A nanobody against a bacterial methyltransferase-family DNA binding domain

The surface covered by this nanobody had two parts: a hydrophobic helix and tail at the target's C-terminus, and a neighboring helix and loop bearing an aspartate. The target was a bacterial methylated-DNA-[protein]-cysteine S-methyltransferase DNA binding domain-containing protein. Every structure and effect described here was computed rather than measured.

Target sequence: MLKAGTANANYQRIWATVKAIPRGKVASYGQIADLAGLPGKARLVGRALGFAPKDLAVPWQRVINSQGKISFPPGSEYFEKQKGLLQSEEVVVLNGRIKLKQFQWQPDLTELLFTLQY

Starting nanobody: EVQLVESGGGLVQPGRSLTLSCAASGFTVSNQYVGWYRQAPGKQRELVALIDGDKIYYADSVKGRFTISRDNAKNSIYLQMNSLRPEDTALYYCAKIGMLQRRSGIIIGIYWGQGTQVTVSS

The two are predicted to dock like this:
């Protein structure tokens, strides 16, 4: 899919924000929306991750819901893939849950500003 | 209402200098996150220089060549650009960067001017 030439600026901000999540950390859809300057647009984050160009290697696995859970149904293909990728990053996943107090990303905002493109 | 008006762009030869100016209204530039972004043809806007209240930061691509400054009395922000290269060709935007702390996280909002064109060509 040649979405990079047709992707809107909101998608590009979301992808850049998700790429900034460090290995071994997670962020909620709402947190990504807020940092991308798109408050209230958590659903847009989910949609943008589905259209992410493969060559950008957007670490979609690091995005979870606000309750610290993987959003895919337990046992589904994408649930198991996300769980496995998170575990390979040493993120503890128990019953589809991640402890946000331990694993939630707390970005350096100045560094983030130099990463984001608008 | 926040407004930012850039000026000082132009056509210059490589190796030359330009000073960009930004007149701000609707807020005071002191104790604010203010900076300069640039947008090259076919690319998205990128931050090149930032004042974070009292600290100054630069993108690696402009370090040592560009200097951001602030004049609180004139409520203005400047970008001194030395040793200009063709790669610096872009529309330059003055920006106010708002960061709002909430329980759920931090919201980033950016206000821009209209931009001033800098073209570096031999």
């Amino acid at each position: 899919m040649l979405k990079a030439g047709t992707a809107n600026a909101n998608y590009q901000r979301i992808w850049a924000t998700v790429k900034a999540i460090p290995r071994g950390k997670v962020a909620s859809y709402g947190q990504i929306a807020d940092l991308a300057g798109l408050p209230g647009k958590a659903r847009l984050v989910g949609r943008a991750l589905g259209f992410a160009p493969k060559d950008l290697a957007v670490p979609w696995q690091r995005v979870i819901n606000s309750q610290g859970k993987i959003s895919f149904p337990p046992g589904s293909e994408y649930f198991e893939k996300q769980k496995g990728l998170l575990q390979s990053e040493e993120v503890v996943v128990l019953n589809g849950r991640i402890k946000l107090k331990q694993f939630q990303w707390q970005p350096d905002l100045t560094e983030l500003l130099f990463t984001l493109q608008y | 209402e926040v407004q930012l008006v850039e000026s000082g762009g132009g056509l210059v030869q490589p190796g030359r200098s330009l000073t960009l100016s930004c007149a701000a209204s609707g807020f005071t530039v002191s104790n604010q996150y203010v900076g300069w972004y640039r947008q090259a043809p076919g690319k998205q806007r990128e931050l090149v220089a930032l004042i974070d209240g009292d600290k100054i930061y630069y993108a690696d691509s402009v370090k040592g060549r560009f200097t951001i400054s602030r004049d609180n009395a004139k409520n203005s922000i400047y970008l001194q650009m030395n040793s200009l290269r063709p790669e610096d060709t872009a529309l330059y935007y003055c920006a106010k960067i708002g960061m709002l702390q909430r329980r759920s996280g931090i919201i980033i909002g950016i206000y821009w001017g209209q931009g001033t064109q800098v073209t570096v060509s031999s």

Numbering is sequential along each chain and follows no antibody scheme. Initially, nanobody Q44, R45, I110 and W112 surrounded the target's terminal Y118, while L47, L50, Y57 and A59 gathered around target F114. In CDR3, I97 met target L113, M99 met target L109, and I107 and I108 reached target D34. Each variant was made from, and compared with, the best design so far, called the working design.

The outcome of Y57K with I106T was a large predicted gain in binding. In CDR2, K57 lay against target T110 and F114, as the tyrosine had. In CDR3, I106 had only grazed target D34 and L35, whereas T106 settled on target L109. Nanobody D52 gained a hydrogen bond to target T110, and Q44 lost one to target Q12. Both loops may have seated better, but neither substitution could be credited alone. This variant became the working design.

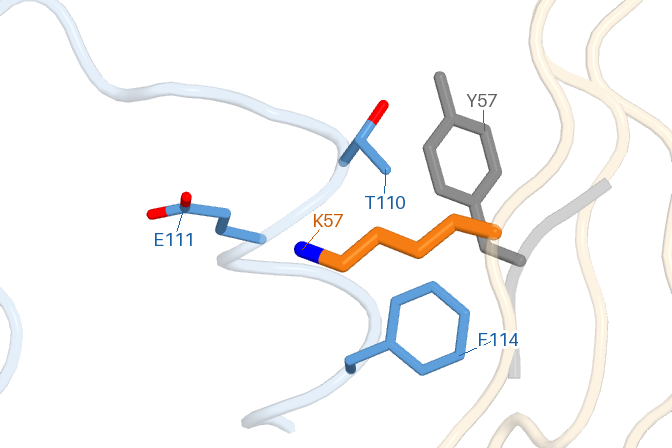
Y57K beside target T110, E111 and F114, with the old side chain gray, the new one orange and target residues blue. Only one of the repeated predictions is pictured each time, with dashes for its possible hydrogen bonds; the description keeps to bonds found in a majority of the models.

Set against that design, I108Q in CDR3 fell far behind in predicted binding. I108 had rested on target L35 and L113 while its backbone hydrogen-bonded to that of target D34. Q108 merely brushed target G37, the nanobody shifted, and framework Q44 and R45 stopped packing against target Y118. A polar amide probably suited the leucine patch poorly. I108 was retained.

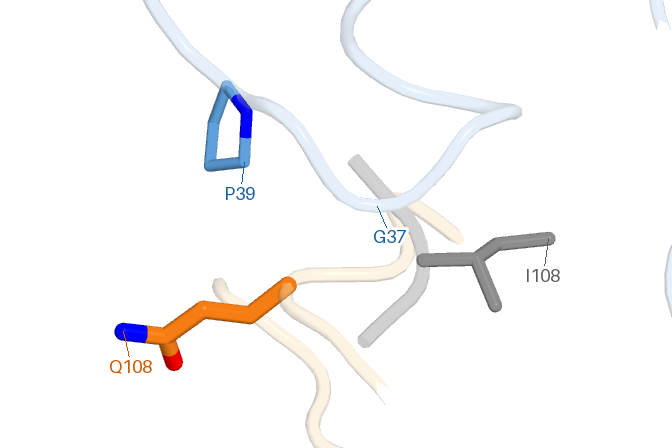
I108Q near target G37 and P39, with the old binder laid onto the new pose.

For D52N in CDR2, the prediction was weaker binding. D52 had hydrogen-bonded to target T110, but N52 found no lasting contact. The side chains are similar in size, so the carboxylate was probably the better acceptor for the threonine. The aspartate stayed.

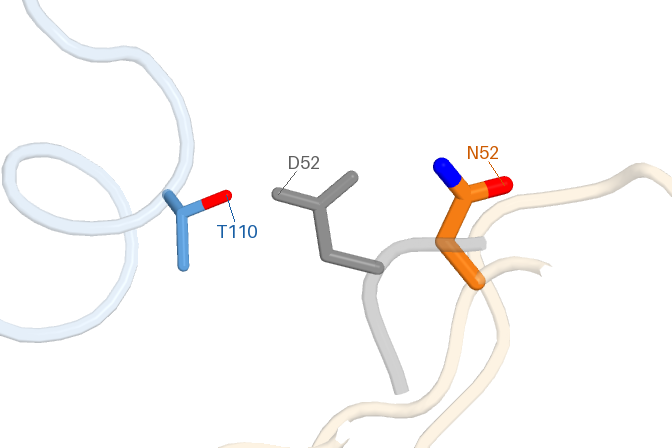
D52N shown with target T110.

The result of K57V in CDR2 was a loss of predicted binding. Valine still touched target T110 and F114, although nanobody Q44 came away from target Y118. A short, branched side chain may have fitted less well, but the local contacts did not explain the loss. K57 was kept.

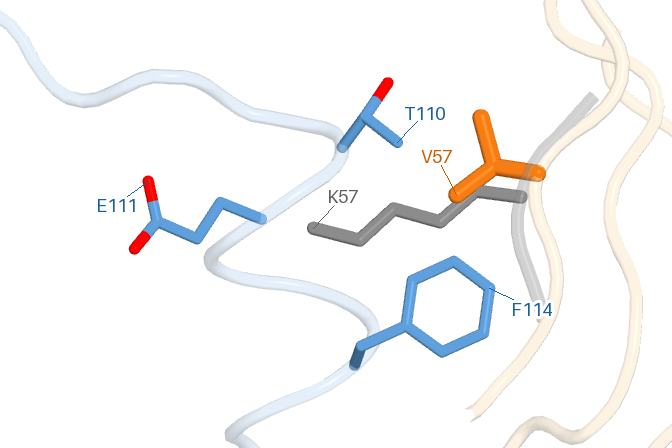
K57V beside target T110, E111 and F114.

The CDR3 pair G105Q and I107V was predicted to underperform the working design. Position 105 traded a faint contact with target D34 for one with L35. I107 had packed against target D34 and P39, whereas V107 only skimmed them, along with L109 and L113. Looser packing or the loss of glycine's flexibility could have been responsible. Neither substitution was kept.

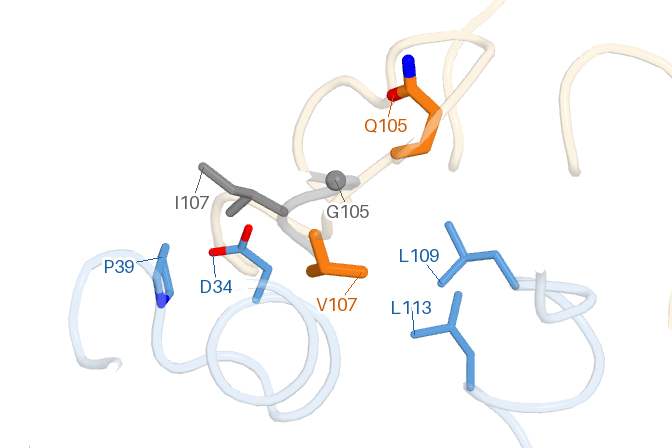
I107V and G105Q with target D34, P39, L109 and L113.

A59Y in CDR2 came out worse in modelled binding. Both alanine and tyrosine lay against target F114, so the added ring found no new partner. The site may favor a small residue, though the contacts gave no clear cause. A59 remained.

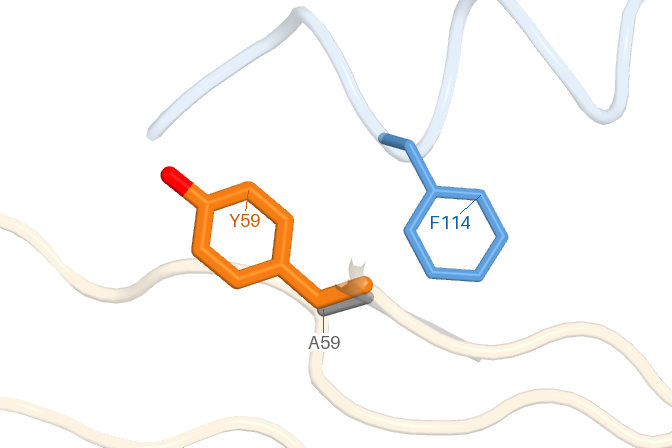
A59Y next to target F114.

The outcome of I107A in CDR3 was a gain in predicted binding. Alanine stayed against target D34 but gave up target P39. Nanobody R102 took over the contact with P39, and S104 reached target G30. Removing bulk apparently let other parts of the loop approach, which shows why a lost contact has to be read alongside its neighbors. I107A joined the working design.

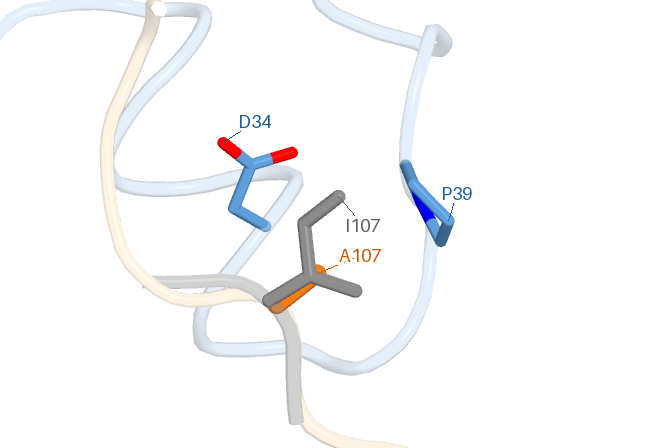
I107A beside target D34 and P39.

M99F, also in CDR3, outperformed that design in computed binding. Both side chains rested on target L109. With the partner unchanged, a plausible reading is that the broad, rigid ring covered the leucine better than flexible methionine did. F99 was carried forward.

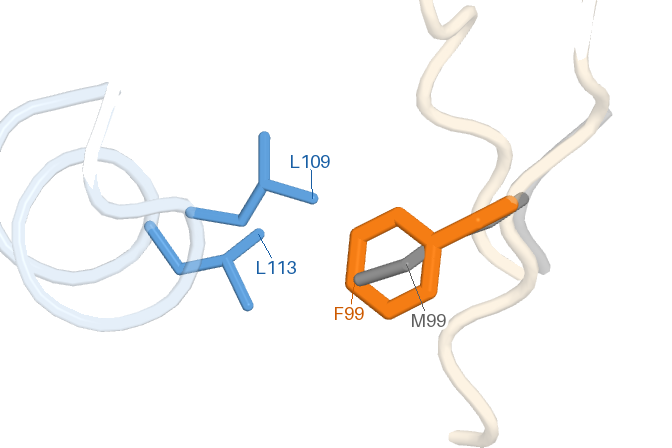
M99F with target L109 and L113.

For L50N in CDR2, predicted binding was worse. Leucine had touched target T110 and F114, while asparagine kept only F114. Nanobody F99 gained target L113, but D52 lost its hydrogen bond to target T110 and framework Y37 left target Y118. The nonpolar leucine probably both suited this surface and helped position D52, and it was retained.

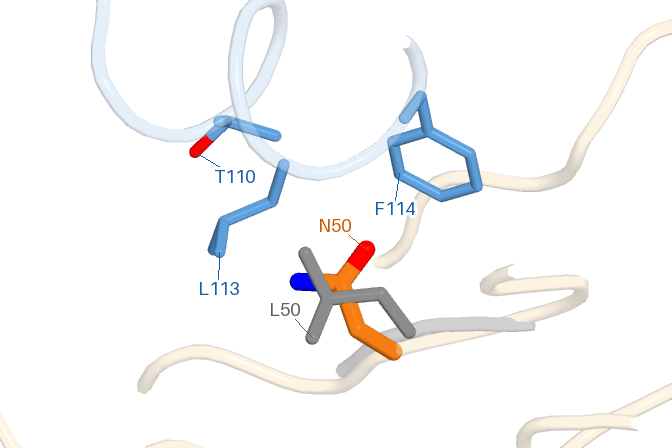
L50N near target T110, L113 and F114.

The result of S104R, A107P and I108L together in CDR3 was a large predicted loss of binding. S104 had touched target G30 and hydrogen-bonded to D34, whereas R104 only grazed target L100 and Q104. P107 and L108 barely reached target D34, and position 108 lost its backbone bond and its hold on target L113. The salt bridge from nanobody R102 and the backbone bond from G105, both to target D34, also vanished. The loop seemed to have come loose, with no single substitution clearly to blame. All were discarded.

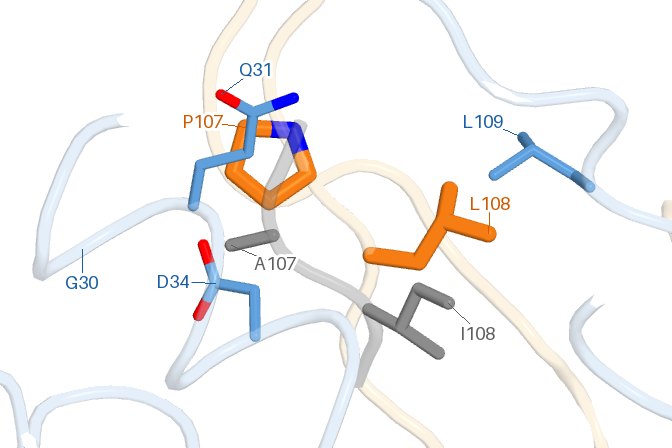
I108L and A107P with target G30, Q31, D34 and L109, the old binder laid onto the new pose.

Compared with the working design, I110P in CDR3 was predicted to bind far less well. Proline still met target Y118, but framework Y37 and R45 no longer packed there, and G105 lost its bond to target D34. A new contact between nanobody Y33 and target L113 did not compensate. Proline restricts the backbone and lacks an amide hydrogen, so it may have distorted the base of the loop. I110 stayed.

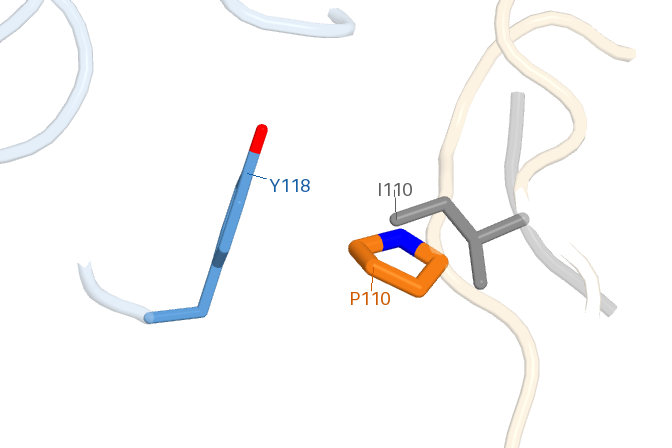
I110P beside target Y118.

For K57H and Y58R in CDR2 with G109H in CDR3, the prediction was better binding. H57 kept target T110 and F114, R58 remained at the fringe of F114, and position 109 had no stable target contact before or after. Elsewhere, nanobody Y33 gained packing against target L113, as did R102 against target D34. The benefit may have been indirect and could not be assigned to one substitution. All three entered the working design.

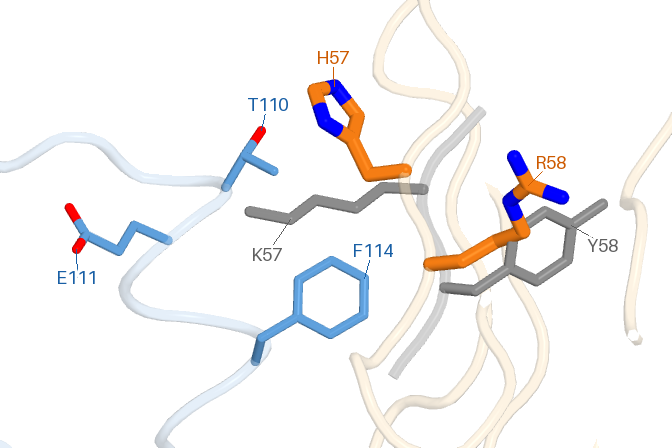
K57H and Y58R near target T110, E111 and F114.

The outcome of F99V with R102D in CDR3 was a drop in predicted binding. V99 still touched target L109, with a smaller side chain. R102 had formed a salt bridge with target D34 and leaned on P39, whereas D102 put a negative charge close to D34. Nanobody S104 and G105 also lost their hydrogen bonds to that aspartate. Repulsion was a likely contributor, though its effect could not be separated from removal of the ring. The pair was dropped.

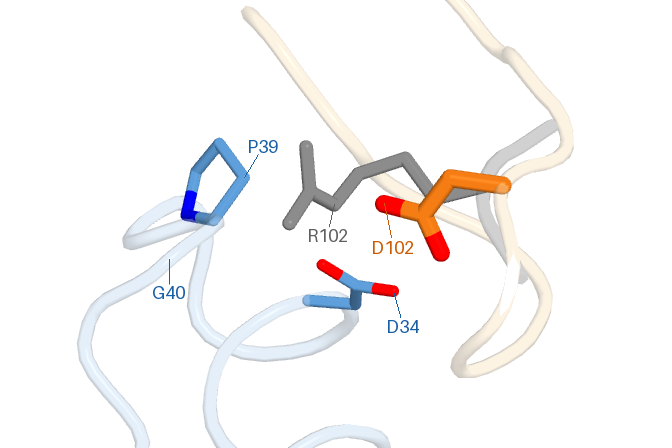
R102D with target D34, P39 and G40.

S104I in CDR3 trailed the working design in modelled binding. Serine's contact with target G30 and hydrogen bond to D34 gave way to a contact with target S66 and a backbone bond to target Q104. Nanobody R102 left target P39, and G105 lost its bond to target D34. A bulkier residue without a hydroxyl seemed to draw the loop away from the aspartate. S104 was kept.

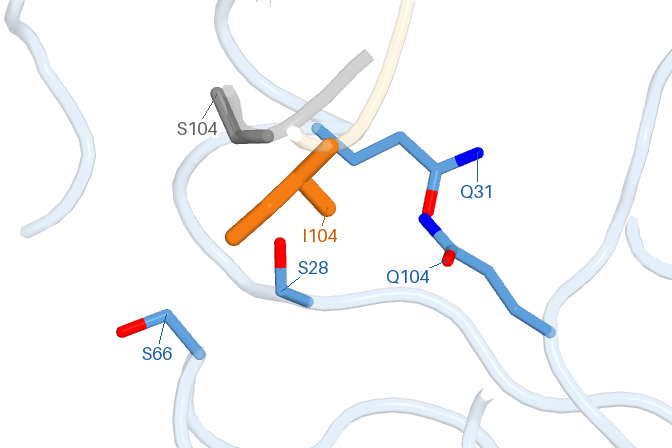
S104I with target S28, Q31, S66 and Q104, the old binder laid onto the new pose.

G105N with I108L in CDR3 came out far worse in predicted binding. N105 touched target Q31 and D34 and hydrogen-bonded to the latter, but nanobody S104 lost its hold on target G30 and D34. L108 kept the backbone bond to target D34 and the contact with L35, yet missed L113. Asparagine may have displaced its neighbor, or leucine's different branching may have fitted the patch poorly. Neither was adopted.

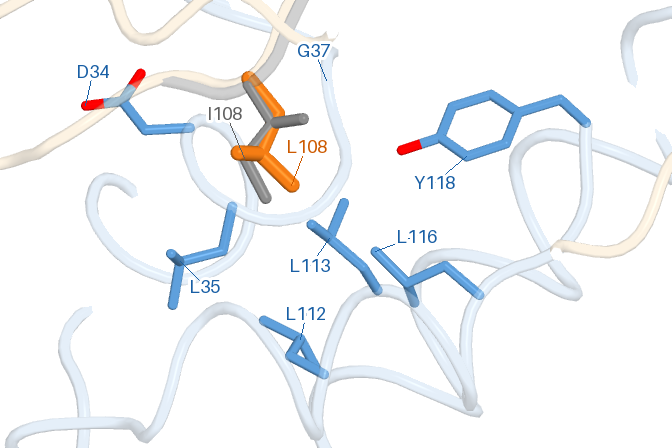
I108L among target D34, L35, G37, L112, L113, L116 and Y118.

The result of H57V and A59I in CDR2 with I108F in CDR3 was a predicted loss of binding. V57 still met target T110 and F114, and I59 still met F114. F108 added target L109 and L112 to L35 and L113, but lost the backbone bond to D34. Nanobody Y33 and Y37 also parted from target L113 and Y118, respectively. Wider hydrophobic contact apparently did not offset the combined costs, and the working design stood.

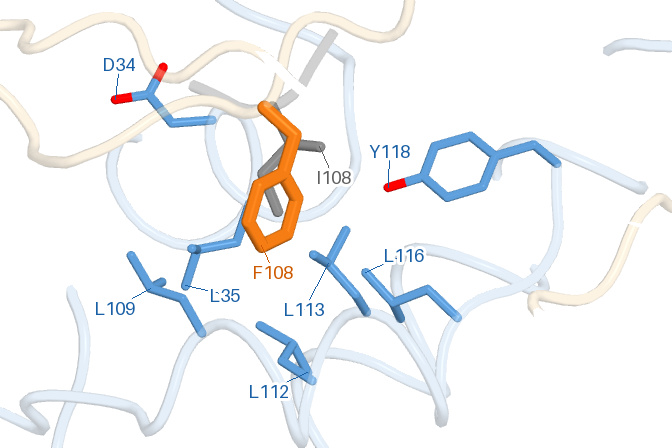
I108F among target D34, L35, L109, L112, L113, L116 and Y118.

The best design overall carried Y57H, Y58R, M99F, I106T, I107A and G109H, and was predicted to bind far better than the starting nanobody, with a confidently modelled interface.

Final sequence: EVQLVESGGGLVQPGRSLTLSCAASGFTVSNQYVGWYRQAPGKQRELVALIDGDKIHRADSVKGRFTISRDNAKNSIYLQMNSLRPEDTALYYCAKIGFLQRRSGTAIHIYWGQGTQVTVSS

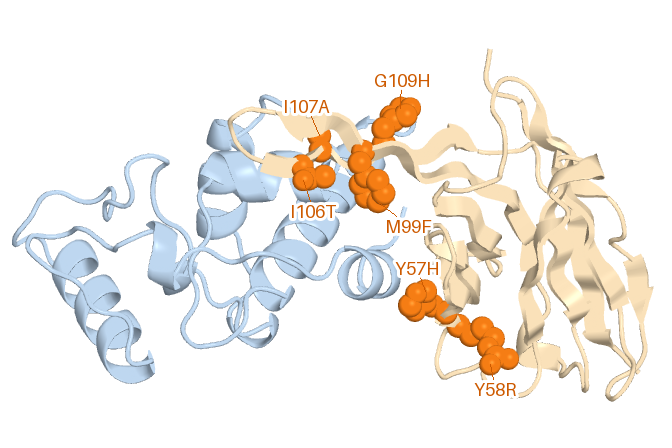
The whole final complex, with the target pale blue, the binder pale orange and side chains that differ from the start as orange spheres.

Against this target, the predictions favor largely hydrophobic cover for the C-terminal helix and tail. Nanobody Y37, Q44, R45, I110 and W112 enclosed target Y118, with R45 adding backbone hydrogen bonding, while Y33, L47 and I97 covered target L113. The preferred nanobody residues along the helix were an aromatic at 99 for target L109, an aspartate at 52 for target T110, and leucine at 50 with a small alanine at 59 for target F114. Histidine and lysine at 57 each appeared in improved variants, whereas valine did not.

The predictions also favor a CDR3 closed around target D34, with a positive charge at 102, a small hydrogen-bonding serine at 104, alanine at 107 and probably glycine at 105. Isoleucine at 108 combined a backbone bond to that aspartate with packing against target L35 and L113. The changes to avoid are polar amides at 50 or 108, loss of the charge at 52, bulk at 59 or 104, proline at 110 and, most likely, an acid at 102.